# Fitting a minibinder to phospholipase A2 inhibitor A1

A protein surface that mixes hydrophobic side chains, charges and exposed backbone poses a chemical problem: a binder must cover the greasy parts while replacing the water it strips from the polar ones. The target here, the C-type lectin domain of phospholipase A2 inhibitor A1 from Bothrops neuwiedi, presents such a surface to an 86-residue helical minibinder.

Target sequence: LKGSFLIVHKARSFGSGSERMYVTNKEIKNFEALRQICEQADGHIPSPQLENQNKAFANVLERHGKEAYLVVGDSANFTNWAAGEPNKAAGACVKADTHGSWHSASCDDNLLVVCE

Starting binder: SYRLQRLFLRGILRDVRDFSKDDLREVILSAKDSAKNIQDDNPGVLFDFTIFAQDPLDIDSIEDLRRKVRRVIRNLIRFLDRVDAQ

Structure prediction before any mutation:
Amino acid sequence: LKGSFLIVHKARSFGSGSERMYVTNKEIKNFEALRQICEQADGHIPSPQLENQNKAFANVLERHGKEAYLVVGDSANFTNWAAGEPNKAAGACVKADTHGSWHSASCDDNLLVVCE
Amino acid sequence: SYRLQRLFLRGILRDVRDFSKDDLREVILSAKDSAKNIQDDNPGVLFDFTIFAQDPLDIDSIEDLRRKVRRVIRNLIRFLDRVDAQ
């Protein structure tokens, strides 16, 4: 069903910046479950493309003390890889830490659900 | 345009009575971070941050928290209206 994240999940924790919104229902899920949750809420997995978008995303992560998945955009000039990243040996997915730095990650890790 | 963000915020106003004290405090903190980020992106439109001077952990009454959330969210919606109108 289509709808805002609030309608589907009654989200009450969020970050906004550069005309994007990042919301969490505080659940902890792997990448596939996250994809379904965000799509059912008529959103998508976070894909920050500007510094202030990544900051808004990171504010949510810092507030909850947890990491979350993101998808790197195909044409994005903005990246925020941590030192030594990406490291494909760590996994095919990408996560952000509580500071907003990006790391390669296993798609099977259970991380904070954040949708854009 | 911040239209989707305003719709989300109006949803919070609709549901404020359903939130726990901790959730109400979370909304206030989320709104503070969001106002700061949006202000940084839009320096020509000012948000009055004095509404955030009180720590939400210091508000013990659920009715006081509901009242505060309503004020904060309405102010944020009005701020987004001004940003879109510039």

All structures and effects on binding described here come from computational prediction, not experiment. Each step modifies the current lead, the best design so far.

## Step 1: Phe8 to His and Ser30 to Ala

Mutating Phe8 to His and Ser30 to Ala is expected to hurt greatly. Originally, Phe8 in binder helix 1 lies against target Leu6, Phe14, Met21 and Val23, while Ser30 in helix 2 hydrogen-bonds to target Arg63 and the Phe14 backbone. The variant cannot be placed reliably on the target. Losing hydrophobic surface or the hydroxyl could be responsible, but the pair does not separate them. Both mutations are discarded.

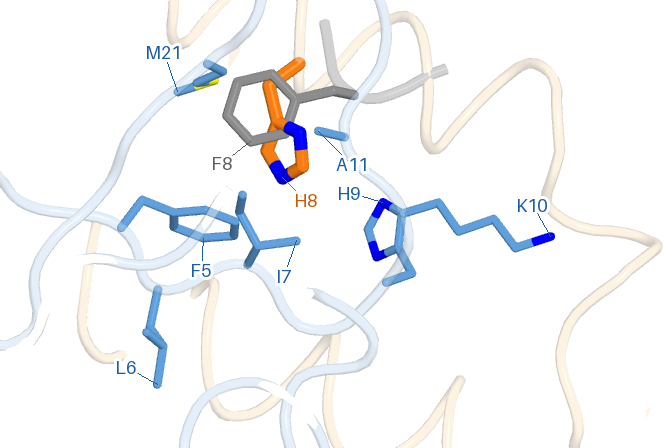
Phe8 to His, with the old side chain gray, the new one orange, and target residues including Leu6 and Met21 blue. Only one of the repeated predictions is pictured each time, with dashes for its possible hydrogen bonds; the discussion ignores those that don't recur across predictions.

## Step 2: Ser34 to Ala

With Ser34 changed to Ala, the design outperforms the start in silico and becomes the current lead. This helix 2 residue gives up a hydrogen bond to the backbone of target Ser16 but still rests against it. Alanine's preference for helices may outweigh the lost bond.

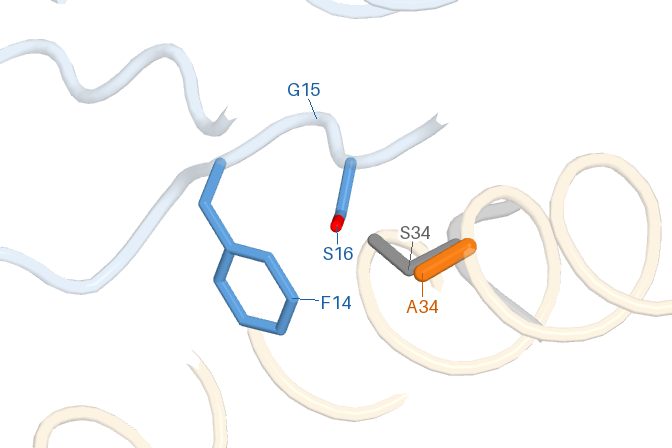
Ser34 to Ala beside target Phe14, Gly15 and Ser16.

## Step 3: Ser30 to Asp

Ser30 to Asp is expected to give a much stronger binder, and it is kept. Aspartate preserves serine's contacts with target Phe14, adds a hydrogen bond to Ser13 and turns the hydrogen bond with Arg63 into a salt bridge. Binder Leu29 now engages Arg63 too. A carboxylate probably suits this spot because hydrogen-bond donors and a positive charge converge there.

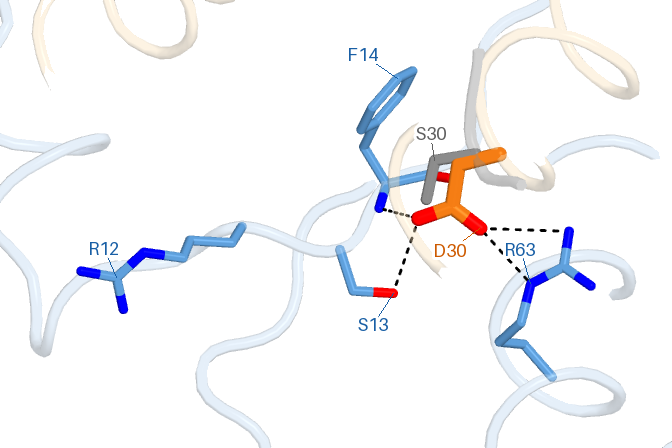
Ser30 to Asp with target Arg12, Ser13, Phe14 and Arg63.

## Step 4: Ala31 to Asp

Changing Ala31 to Asp makes the design far inferior by the score, so alanine stays. In helix 2, alanine only grazes target Phe14, and aspartate finds no lasting partner. The binder shifts, and its Ile12 loses contact with Phe14. A charge may be poorly accommodated so near hydrophobic packing.

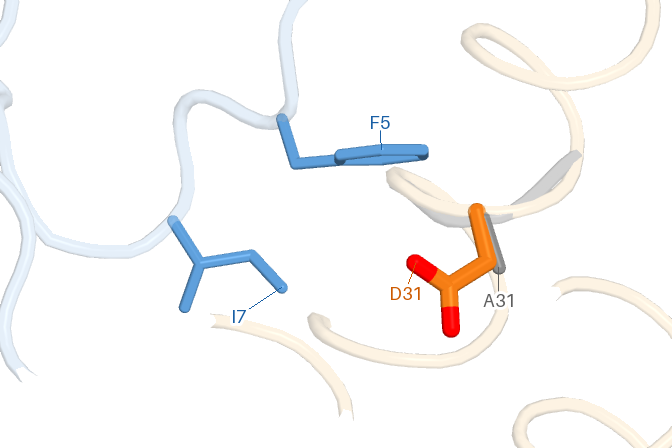
Ala31 to Asp near target Phe5 and Ile7, with the old binder superimposed on the new pose.

## Step 5: Leu29 to Trp

Leu29 to Trp is expected to make little difference and is not adopted. Either helix 2 residue leans on target Arg63 and hydrogen-bonds to it through the binder's backbone. That bond needs no particular side chain, and the larger ring apparently adds little.

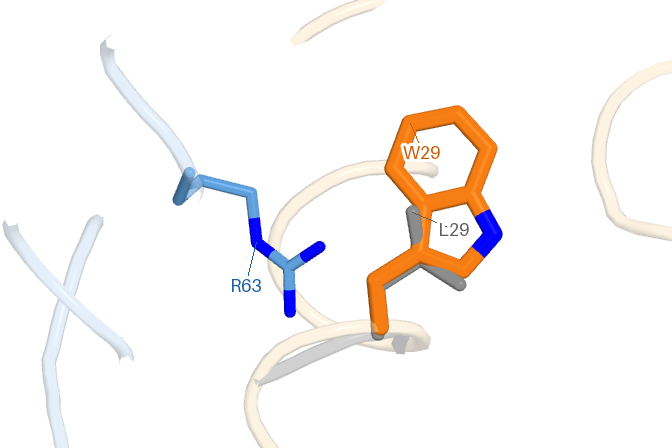
Leu29 to Trp beside target Arg63.

## Step 6: Leu9 to Ala

The Leu9 to Ala variant underperforms severely in silico and is dropped. Leucine reaches from helix 1 to target Phe14, whereas alanine makes no persistent contact. The binder moves, separating its Ile12 from Phe14 and its Phe19 from target Arg12. Leucine's bulk seems to help seat the surrounding interface.

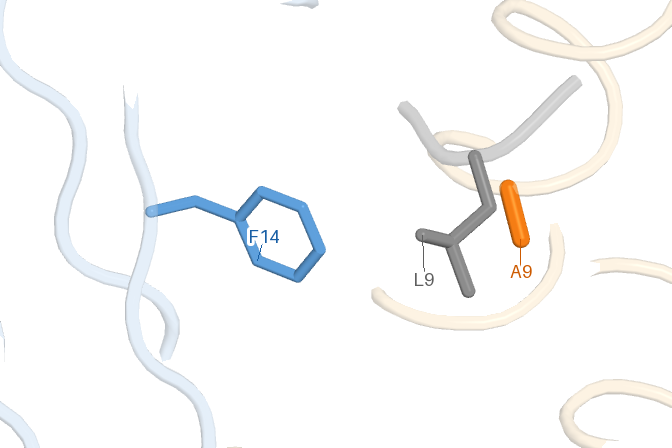
Leu9 to Ala with target Phe14.

## Step 7: Asp33 to Glu

Lengthening Asp33 to Glu is expected to yield a much weaker binder, so aspartate remains. From helix 2, it contacts target Asn59 and forms a salt bridge with Arg63. With glutamate, no trustworthy arrangement of the complex emerges. Because the charge is unchanged, reach is the likely issue, although no new contacts are available to confirm this.

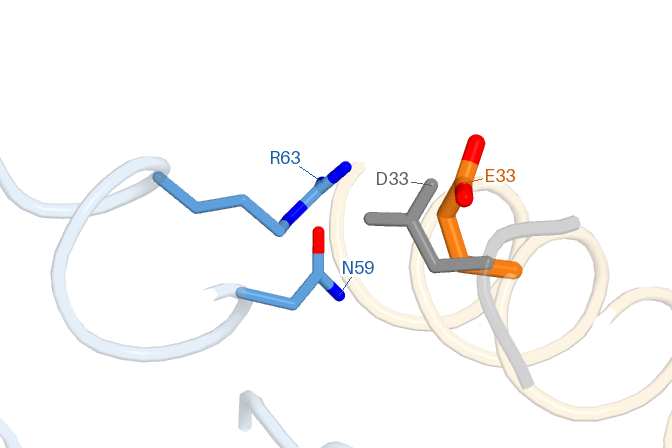
Asp33 to Glu with target Asn59 and Arg63.

## Step 8: Asp41 to Glu

Asp41 to Glu is expected to help, and it joins the current lead. Both acids, farther along helix 2, touch and hydrogen-bond to target Ser18 and Asn52, including the Ser18 backbone. Elsewhere, binder Phe8 loses target Leu6, and binder Asp84 approaches the similarly charged target Glu19. These contacts do not explain the gain.

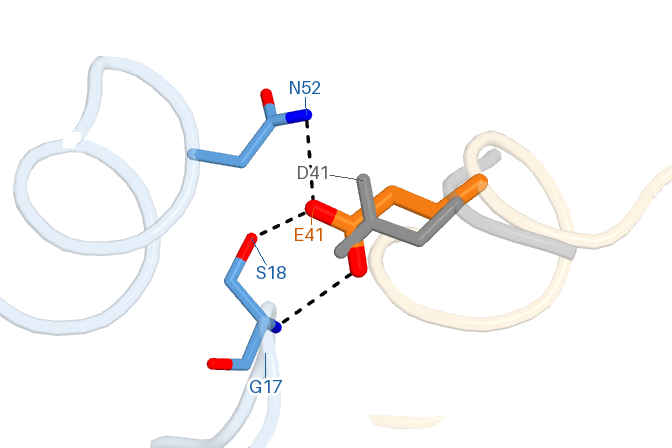
Asp41 to Glu beside target Gly17, Ser18 and Asn52.

## Step 9: Ile12 to Glu

By the score, the Ile12 to Glu variant is far inferior, and it is rejected. Isoleucine in helix 1 lies against target Phe14, while the variant's placement is too uncertain to interpret. Removing water from a carboxylate to press it against a nonpolar ring is probably costly.

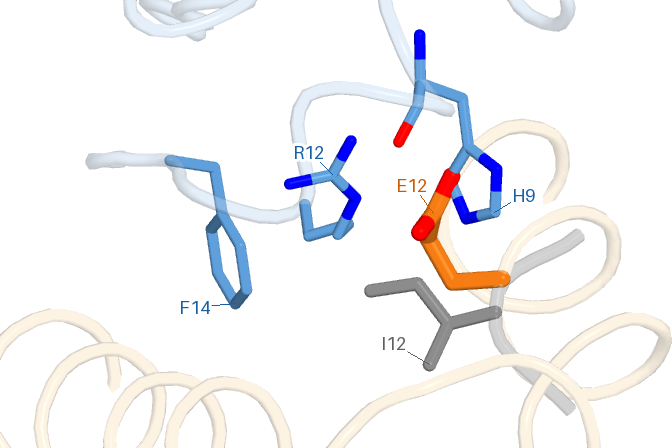
Ile12 to Glu near target His9, Arg12 and Phe14, with the variant superimposed on the earlier pose.

## Step 10: Glu41 to Arg

Reversing a charge with Glu41 to Arg is expected to hurt badly, so glutamate is retained. Arginine abandons target Ser18 and Asn52 for a salt bridge with Glu19. The binder shifts and makes new contacts, but its Ser1, Tyr2 and Gln5 lose hydrogen bonds to that target loop. The new pairings apparently cannot replace the original network.

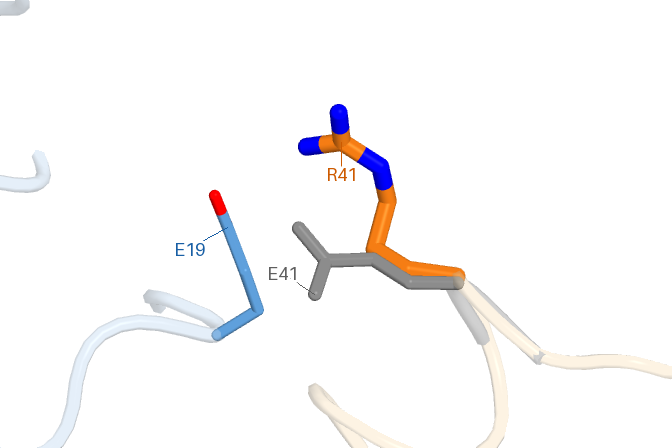
Glu41 to Arg with target Glu19, the old binder overlaid on the new pose.

## Step 11: Tyr2 to Phe

Tyr2 to Phe underperforms by a wide margin in silico and is set aside. The ring, in the binder's opening loop, still touches target Glu19, but its hydrogen bonds to the Ser18 and Glu19 backbone vanish. Binder Gln5 and Glu41 also lose hydrogen bonds, suggesting that the tyrosine hydroxyl organizes a wider network.

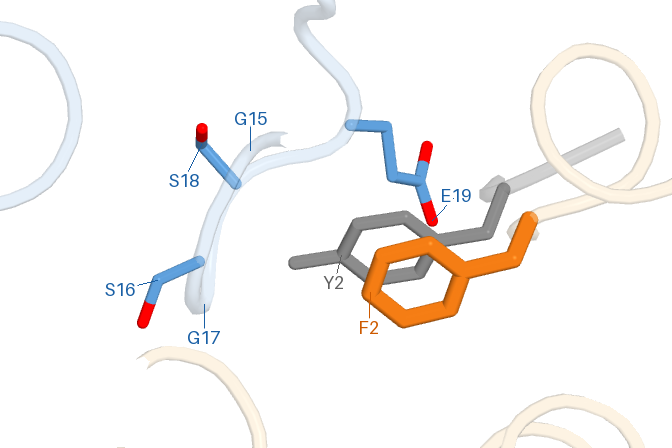
Tyr2 to Phe alongside target Gly15 through Glu19.

## Step 12: Ile12 to Leu

Swapping Ile12 to Leu leaves the design about level in silico, and isoleucine stays. Leucine keeps the contact with target Phe14 and also reaches Arg12, while binder Asp23 loses its packing against that arginine. Taken with the glutamate result, this suggests that hydrophobicity matters more here than branching.

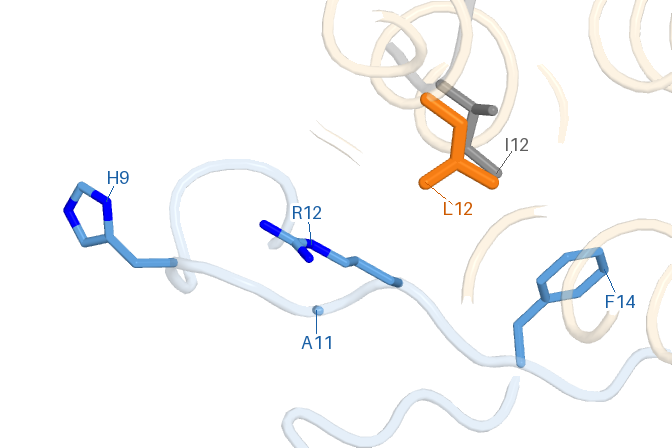
Ile12 to Leu with target His9, Ala11, Arg12 and Phe14.

## Step 13: Phe8 to Leu

A weaker binder is expected from Phe8 to Leu, which is not kept. Leucine holds on to target Phe14 and Met21 but trades Val23 for Leu6, and binder Gln5 exchanges a hydrogen bond to the target's Glu19 backbone for one to Ser16. A broad, nonpolar ring may cover these strand residues best, which would also fit the histidine variant.

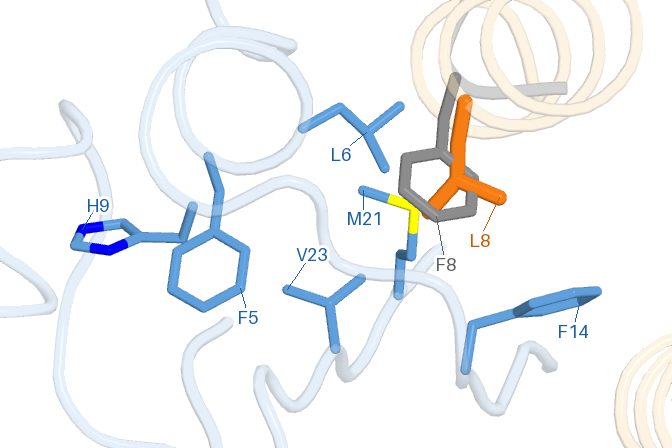
Phe8 to Leu among target Leu6, Phe14, Met21 and Val23.

## Step 14: Leu4 to Arg and Gln5 to Leu

Together, Leu4 to Arg and Gln5 to Leu are superior by the score, and both enter the current lead. In helix 1, Arg4 lies against target Met21, which Leu4 only brushes. Leu5 forfeits glutamine's hydrogen bonds to the backbone of target Glu19 and Arg20, but keeps Met21 and adds Phe14 and Ser16. Fuller hydrophobic coverage may explain the gain, though neither mutation can be credited alone.

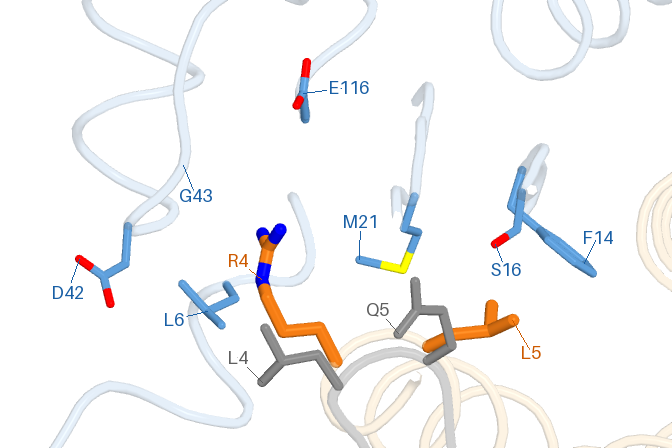
Leu4 to Arg and Gln5 to Leu with target residues including Phe14, Ser16 and Met21.

## Step 15: Ser1 to Gly

Ser1 to Gly is essentially neutral in silico, so serine remains. The binder's first residue hydrogen-bonds to target Glu19 through its own backbone in both versions, which probably makes the side chain dispensable.

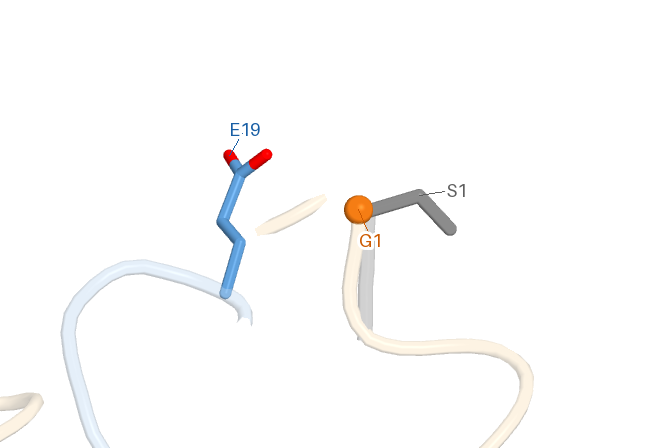
Ser1 to Gly beside target Glu19.

## Step 16: Asn75 to Arg

Asn75 to Arg is expected neither to help nor to hurt appreciably, and it is left out. Binder Glu26 regains a contact with target Arg63, but neither residue at this helix 3 position engages the target consistently, in keeping with the flat result.

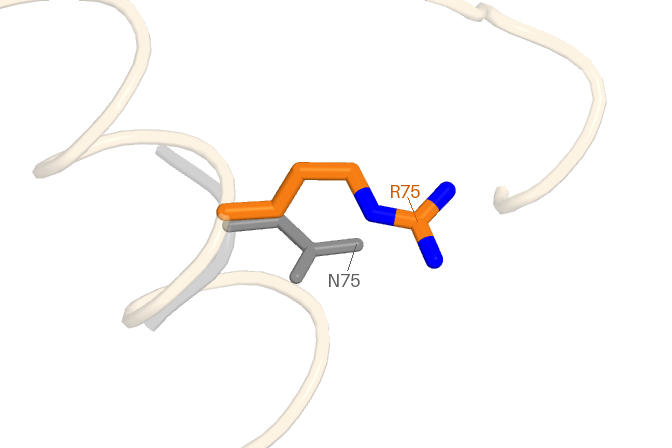
Asn75 to Arg, with no target residue near enough to draw.

## What the target asks of a binder

The best design overall comes from step 14 and carries Leu4 to Arg, Gln5 to Leu, Ser30 to Asp, Ser34 to Ala and Asp41 to Glu. Its interface is predicted with confidence, and it is expected to be a much stronger binder than the start.

Final binder: SYRRLRLFLRGILRDVRDFSKDDLREVILDAKDAAKNIQDENPGVLFDFTIFAQDPLDIDSIEDLRRKVRRVIRNLIRFLDRVDAQ

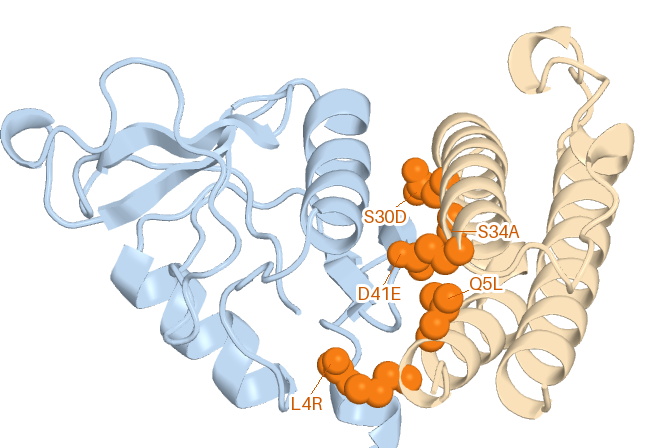
The final complex, with the target pale blue, the binder pale orange and side chains that differ from the start as orange spheres.

The predictions favor a hydrophobic face on helix 1 covering target Phe14, Met21 and Val23: phenylalanine at binder position 8, leucine at 9, isoleucine or leucine at 12, and Arg4 with Leu5 as a pair. On helix 2, they favor aspartates at 30 and 33 facing target Arg63, with small alanines at 31 and 34. Around target Ser18, they favor the hydroxyl of binder Tyr2 and the longer acid, glutamate, at 41.

The modelled results argue against placing acids at binder positions 12 and 31, shrinking residues 8 or 9, lengthening Asp33, removing the Tyr2 hydroxyl or reversing the charge at 41. Positions 1, 29 and 75 tolerate the substitutions tried, without a predicted benefit.